The target is the fungal Mediator of RNA polymerase II transcription subunit 31.

Target sequence: MHTEGESVATPATQTGAGEDPSRERFELELEFVQSLANPFYLHYLAQQDYFDDPCFVAYLEYLAYWRKPEYAKFVVYPHCLHYLGLLQHAEFRQSMRLLDTARALHGTQYKHWRFWREGA

Starting binder: MTDEEILQKIKERAEETGNKMLILAVIIMIATHRENPDLSLEELIEEFDEEADELYELLEEVRAEQ

In silico complex, binder last:
């Protein structure tokens, strides 16, 4: 059985995509972690029952490594790291089913951003 | 009494009021404190706008019970 013919990529894209899956994973996780900065997206995830899926909760636990300084330096929206921390707590995850929780978080973002800059 | 214990008592009082926004604020504060134990209770409260005055009142009531 021969599968060698499927390894060929076009010359224009071969170097970046095929040679560093670790970088691809890094970039995908960073993009997803930063999407967690939006409280209304967190509300959406709750409404779609993602927080009831133990595999998804384990994935959020895994992503907590982005809070370490050596990874946090790549994050543009530091609110995402704060919310990732909150998402480790079941009562917080359950509260995200209510739109009012997202509104409360949204209302704190200006103050929280100022606080993290001053206290970090 | 620890700050975590104070927050749990504040949550109980908020639940007794039936004020949904107040209860949600306390849930956020508890999770925030667990992730950032160096934050004072006052710092946690100051993240909120409309709820802050009532949260300060609850904090003072719980501290007075100590």
């Amino acid at each position: 059985m021969h599968t060698e013919g499927e390894s060929v990529a076009t010359p224009a894209t071969q170097t970046g995509a095929g040679e560093d899956p670790s970088r691809e994973r890094f970039e995908l996780e960073l993009e997803f972690v930063q999407s967690l900065a939006n409280p209304f997206y967190l509300h959406y995830l709750a409404q779609q029952d993602y927080f009831d899926d133990p595999c998804f909760v384990a994935y959020l636990e895994y992503l907590a490594y982005w809070r370490k300084p050596e990874y946090a330096k790549f994050v543009v929206y530091p609110h995402c790291l704060h919310y990732l921390g909150l998402l480790q707590h079941a009562e917080f995850r359950q509260s995200m089913r209510l739109l009012d929780t997202a509104r409360a978080l949204h209302g704190t973002q200006y103050k929280h951003w100022r606080f993290w800059r001053e206290g970090a | 009494m620890t700050d975590e214990e104070i927050l749990q008592k504040i949550k109980e009082r908020a639940e007794e009021t039936g004020n949904k926004m107040l209860i949600l604020a306390v849930i956020i504060m508890i999770a925030t404190h667990r992730e950032n134990p160096d934050l004072s209770l006052e710092e946690l409260i100051e993240e909120f706008d409309e709820e802050a005055d009532e949260l300060y009142e609850l904090l003072e009531e719980v501290r007075a019970e100590q």

All structures and outcomes here are computed predictions, and none has been confirmed by experiment.

## Trial 1: Phe48Arg

Phe48, in a binder loop, rests against target Thr108. Grafting Phe48Arg onto the starting design loosens its predicted grip. The arginine gains a hydrogen bond to Thr108, which apparently does not make up for the lost packing of the aromatic ring.

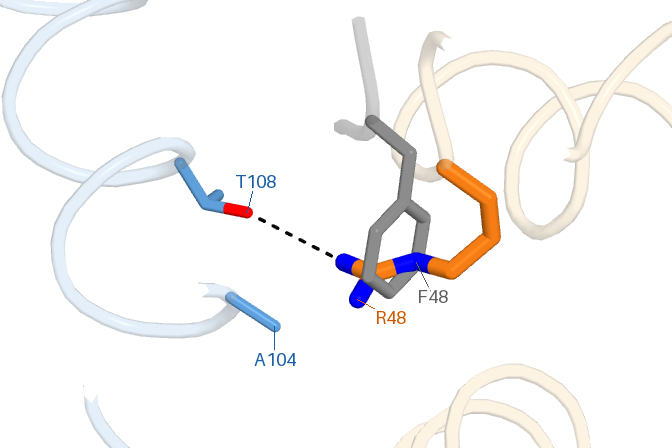
Phe48Arg near target Ala104 and Thr108, with the old side chain gray, the new one orange and target residues blue. Only one of the repeated predictions is pictured each time, with dashes for its possible hydrogen bonds; the discussion ignores those that don't recur across predictions.

## Trial 2: Lys20Phe + Ile27Arg

On binder helix 2, Lys20 forms a salt bridge with target Asp100, and Ile27 lies against target Glu91. Predicted binding after Lys20Phe + Ile27Arg is much weaker. The variant cannot be placed reliably on the target, and losing either the charge pair or the nonpolar contact could be responsible.

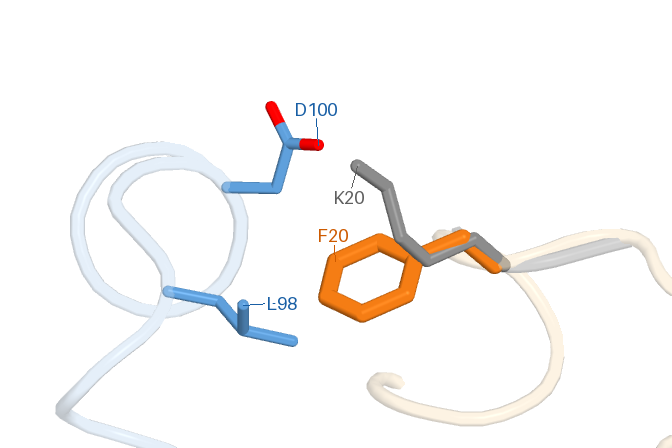
Lys20Phe near target Leu98 and Asp100, overlaid on the earlier design's pose.

## Trial 3: Asp49Glu

Asp49, on binder helix 4, only grazes target Lys111. With Asp49Glu, computed binding stays about level, and the starting design remains the running best. The longer acid makes the same marginal contact, which probably explains the lack of effect.

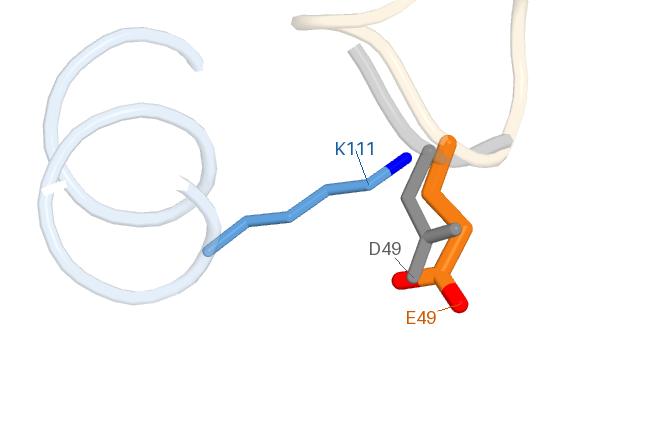
Asp49Glu beside target Lys111.

## Trial 4: Leu24His + Ala31Val

Along binder helix 2, Leu24 covers target Leu98, Asp100 and Thr101, while Ala31 meets target Leu86 and His89. Grafting Leu24His + Ala31Val onto the running best greatly loosens its modelled grip. No dependable binding mode emerges. The polar ring, the added bulk of valine or both may disturb the fit.

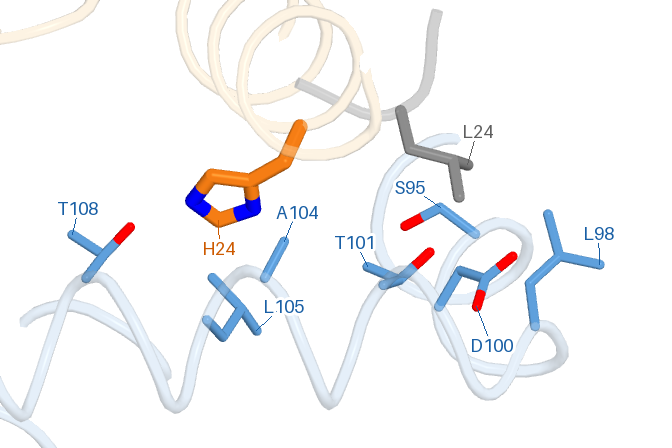
Leu24His among target residues including Leu98, Asp100 and Thr101.

## Trial 5: Leu24Ile

Binder Leu24, lying across target Leu98, Asp100 and Thr101, now changes alone. Predicted binding after Leu24Ile is much stronger, and this variant becomes the running best. Isoleucine touches the same residues, so the contacts do not explain the gain. Its shape may simply suit this patch better than that of leucine.

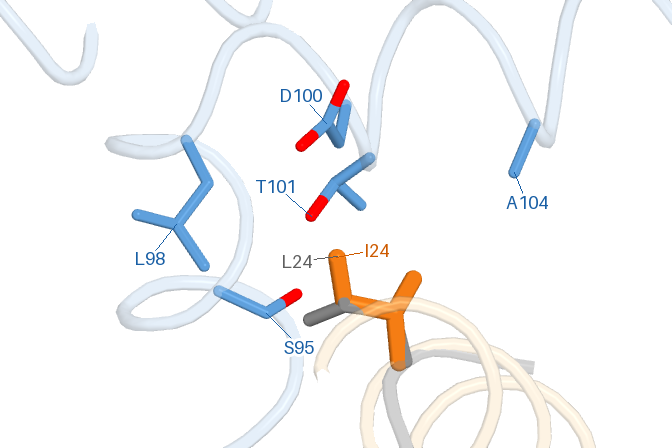
Leu24Ile with target Ser95, Leu98, Asp100, Thr101 and Ala104.

## Trial 6: Lys20Ile + Glu47Tyr

Binder Lys20 now only brushes target Asp100, while Glu47, on binder helix 3, hydrogen bonds to target His112. With Lys20Ile + Glu47Tyr, computed binding falls sharply. The binder's position becomes uncertain. Disrupting the bond to His112 is a possible cause, but the two swaps cannot be separated.

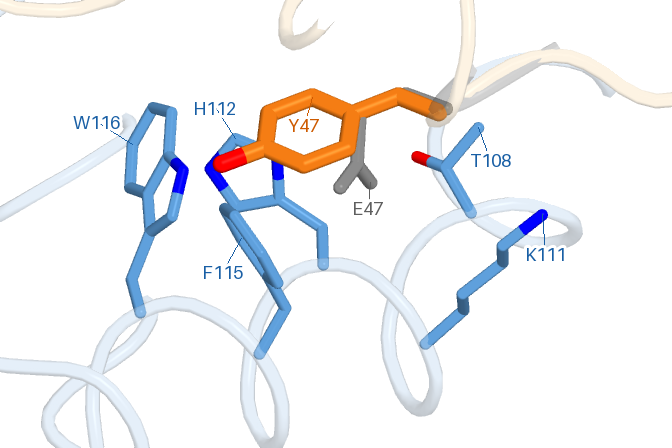
Glu47Tyr near target Lys111, His112 and Phe115, overlaid on the earlier design's pose.

## Trial 7: Lys20Leu + Ile24Val

Binder Lys20 skims target Asp100, and binder Ile24 spans target Leu98, Asp100 and Thr101. Grafting Lys20Leu + Ile24Val onto the running best loosens its predicted grip considerably. Leucine settles against Asp100, but the shorter valine no longer reaches Leu98. Binder Ala31 also loses target Leu86, and binder Asp49 loses the salt bridge it makes to target Lys111 in the running best. Either swap may be changing how the binder sits.

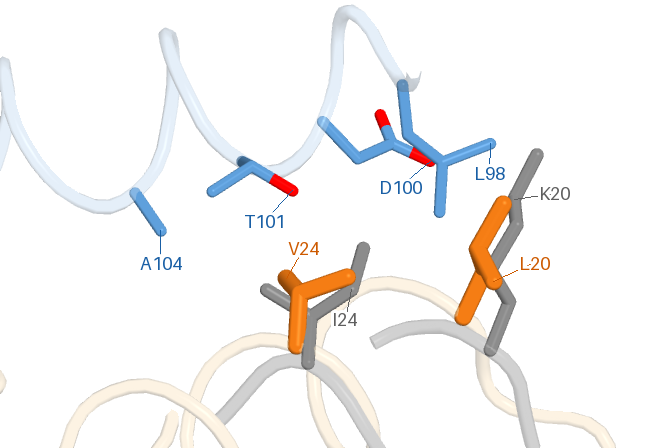
Lys20Leu + Ile24Val with target Leu98, Asp100, Thr101 and Ala104.

## Trial 8: Ile24Leu + Thr32Ala

Binder Ile24 occupies the patch around target Thr101, and Thr32, further along helix 2, touches target His82. Modelled binding after Ile24Leu + Thr32Ala is much weaker, with no trustworthy placement. Restoring leucine undoes the gain of trial 5 and probably accounts for much of the drop, leaving the share of Thr32Ala unclear.

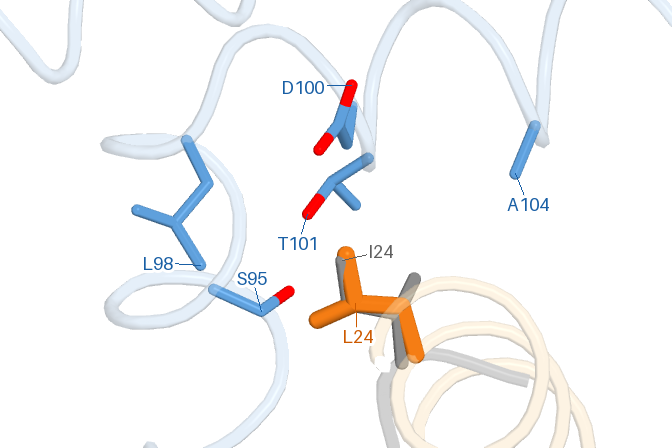
Ile24Leu near target Leu98, Asp100 and Thr101.

## Trial 9: Lys20Gln + Leu39Ala

Binder Lys20 makes glancing contact with target Asp100, and Leu39, in a binder loop, has no steady partner on the target. With Lys20Gln + Leu39Ala, predicted binding goes up, and both swaps join the running best. Gln20 leans on target Leu98 and hydrogen bonds to Asp100. Ala39 still has no steady contact, while binder Thr32 picks up target Phe115. Glutamine's ability to combine packing with a hydrogen bond is a plausible explanation, although neither swap is tested alone.

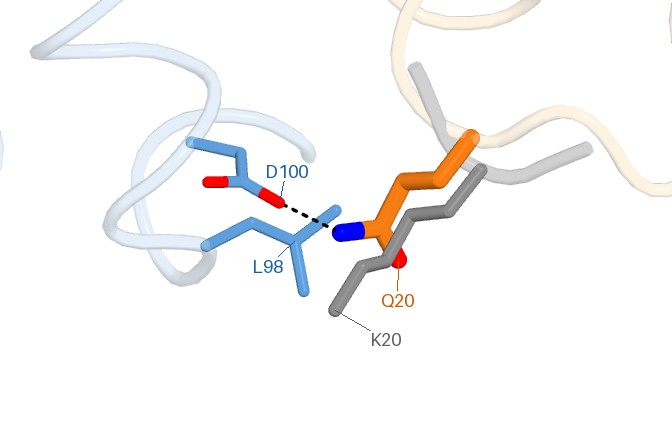
Lys20Gln beside target Leu98 and Asp100.

## Trial 10: Ile24Gln

Binder Ile24 presents a nonpolar side chain to target Leu98, Asp100 and Thr101. Grafting Ile24Gln onto the running best leaves its predicted grip essentially unchanged, so isoleucine stays. Glutamine keeps those partners and adds a hydrogen bond to Thr101. Nearby packing grows, but the bond from binder Gln20 to target Asp100 and the bridge from binder Asp49 to target Lys111 disappear. Gains and losses may cancel, and this partly polar patch appears to accept an amide.

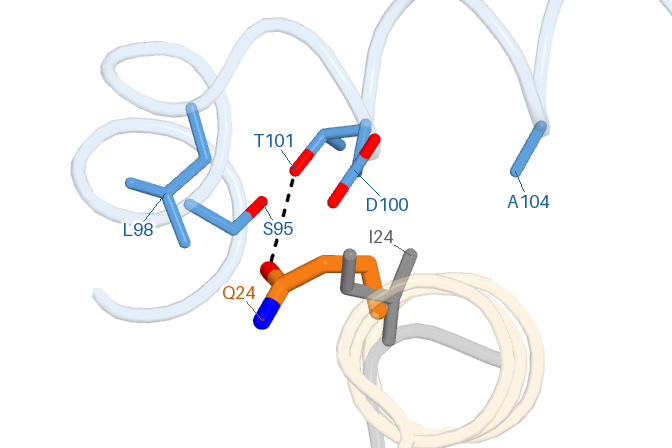
Ile24Gln near target Leu98, Asp100 and Thr101.

## Trial 11: Ala31Gly

The methyl group of binder Ala31 nestles against target Leu86 and His89. Computed binding after Ala31Gly is weaker. Glycine scarcely reaches either residue, suggesting that the methyl provides useful packing. Glycine may also make the helix less stable.

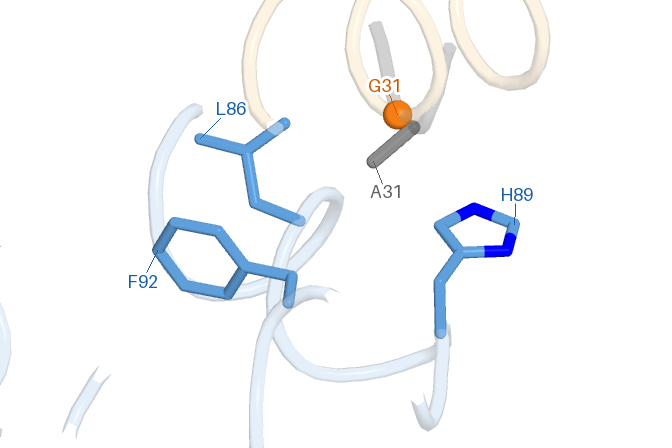
Ala31Gly with target Leu86, His89 and Phe92.

## Trial 12: Met21Arg + Thr32Ser

On binder helix 2, Met21 contacts target Asp100 and Ala104, and Thr32 contacts target His82 and Phe115. With Met21Arg + Thr32Ser, predicted binding stays roughly put, and neither swap is kept. Arginine finds no steady partner, serine only brushes target His82 and Leu86, and the salt bridge of binder Asp49 is lost. The contacts do not explain why this costs so little.

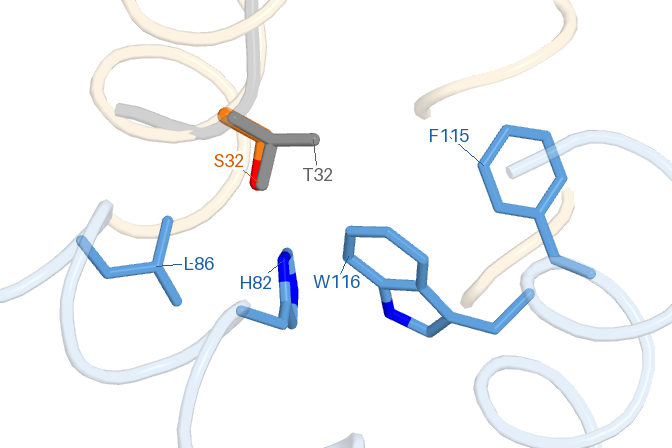
Thr32Ser with target His82, Leu86, Phe115 and Trp116.

## Trial 13: Ala31Met

Binder Ala31 sits close to target Leu86 and His89. Grafting Ala31Met onto the running best severely loosens its modelled grip. The complex has no reliable arrangement, probably because a long side chain cannot fit where the helix approaches the target so closely.

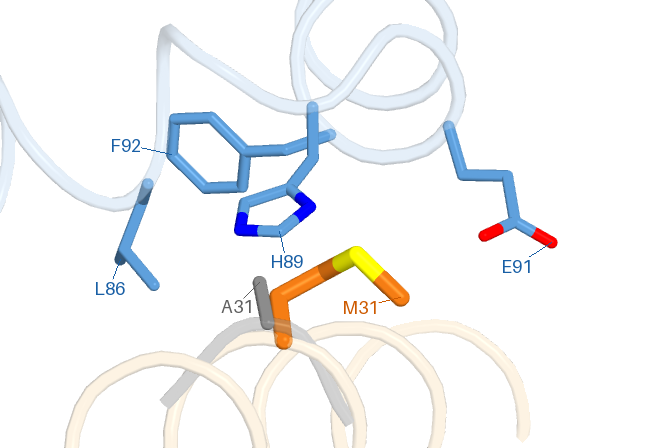
Ala31Met with target Leu86, His89, Glu91 and Phe92.

## Trial 14: Ile28Val + Phe48Leu

Ile28, on binder helix 2, presses against target Phe92 and Leu105, and binder Phe48 against target Thr108. Predicted binding after Ile28Val + Phe48Leu is much weaker. The new contacts cannot be assigned with confidence. Both swaps trim nonpolar surface, so either or both may leave the interface underfilled.

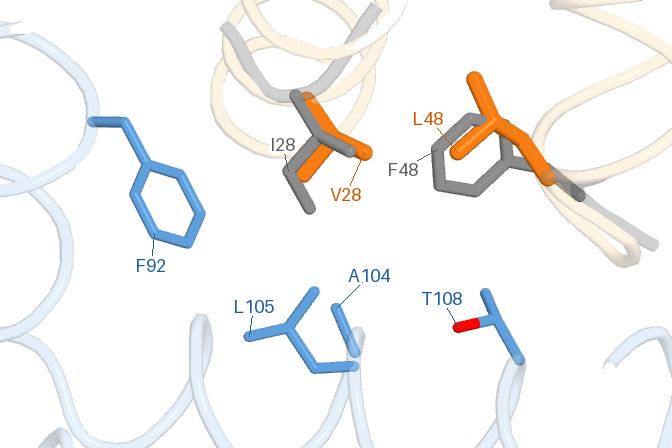
Ile28Val + Phe48Leu near target Phe92, Leu105 and Thr108, overlaid on the earlier design's pose.

## Trial 15: Lys11Arg + Ala31Leu

Lys11, on binder helix 1, forms a salt bridge with target Glu91, and binder Ala31 faces target Leu86 and His89. With Lys11Arg + Ala31Leu, computed binding drops steeply. Arginine preserves the bridge, while leucine touches target His89 and Phe92. Binder Ile28 loses Phe92 and binder Ile27 loses target Ser95, although binder Glu47 gains a hydrogen bond to target His112. Crowding by leucine would agree with trial 13, but a contribution from arginine cannot be excluded.

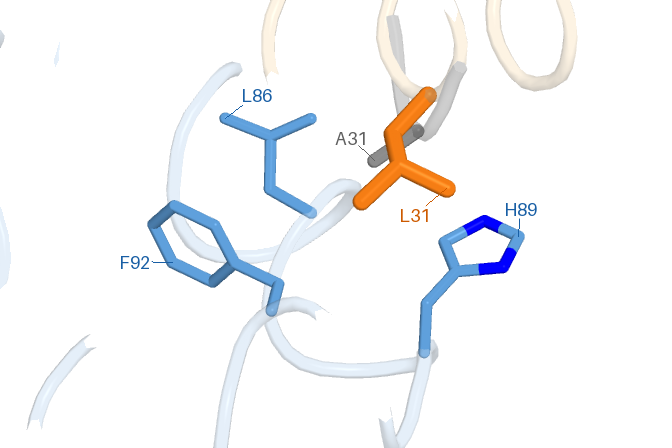
Ala31Leu with target Leu86, His89 and Phe92.

## Trial 16: Ile24Tyr + Ala31Met

Binder Ile24 lies on target Leu98, Asp100 and Thr101, and binder Ala31 on target Leu86 and His89. Grafting Ile24Tyr + Ala31Met onto the running best greatly loosens its predicted grip, leaving no credible binding mode. Methionine alone does as much, so little can be inferred about tyrosine.

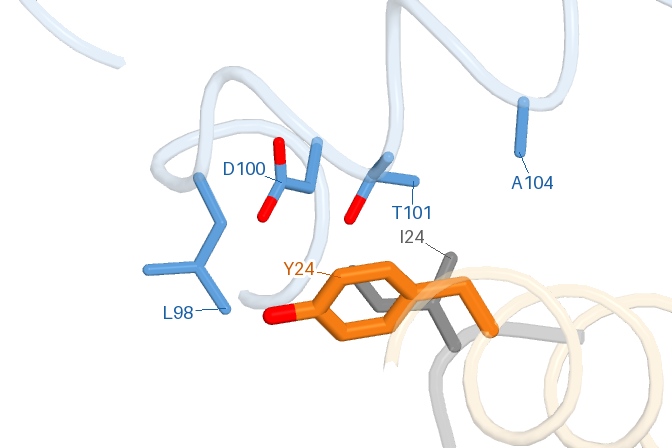
Ile24Tyr with target Leu98, Asp100, Thr101 and Ala104.

## Trial 17: Phe48Met

The ring of binder Phe48 lies against target Thr108. Modelled binding after Phe48Met is much weaker. Methionine only grazes target His112, and the binder shifts: its Gln20 hydrogen bonds to target Thr101 instead of Asp100, and its Met21 leaves Asp100. Together with the arginine result, this suggests that the rigid ring braces the binder in a way these flexible chains do not.

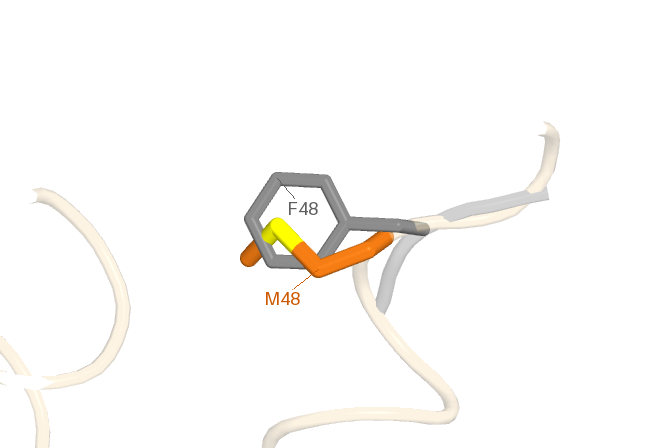
Phe48Met, with the old binder overlaid on the new pose.

## The resulting design

The best design overall is that of trial 9, carrying Lys20Gln + Leu24Ile + Leu39Ala. It is predicted to bind far better than the start.

Final binder: MTDEEILQKIKERAEETGNQMLIIAVIIMIATHRENPDASLEELIEEFDEEADELYELLEEVRAEQ

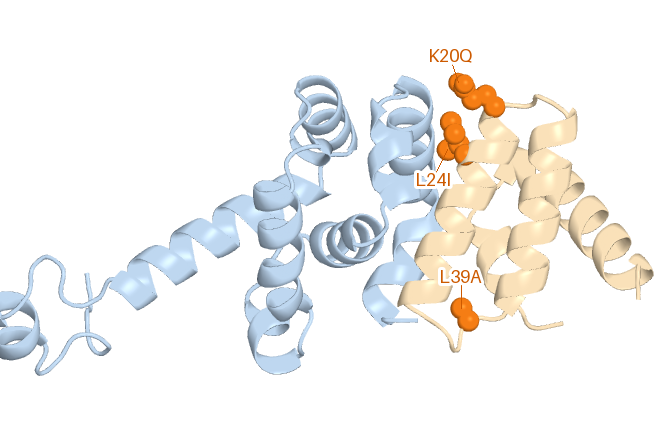
The final complex, with the target pale blue, the binder pale orange and the side chains that differ from the start as orange spheres.

## What the target wants

The predictions favor an interface carried by binder helix 2. At position 24, isoleucine suits target Leu98, Asp100 and Thr101 far better than leucine, and glutamine does about as well as isoleucine. Position 31 favors alanine against target Leu86 and His89, with glycine apparently too small and methionine too large. Outside the helix, position 48 favors phenylalanine over arginine or methionine against target Thr108.

Paired swaps give less certain support for glutamine at binder position 20 and for isoleucines at 27 and 28, the latter against target Phe92 and Leu105. The best design also retains salt bridges from binder Lys11 and Glu35 to target Glu91 and Arg67, respectively, though no trial removes them. Binder positions 21, 32 and 49 tolerate the swaps tried. The changes most clearly disfavored by the predictions are restoring Leu24, changing the size of Ala31 and removing the ring of Phe48.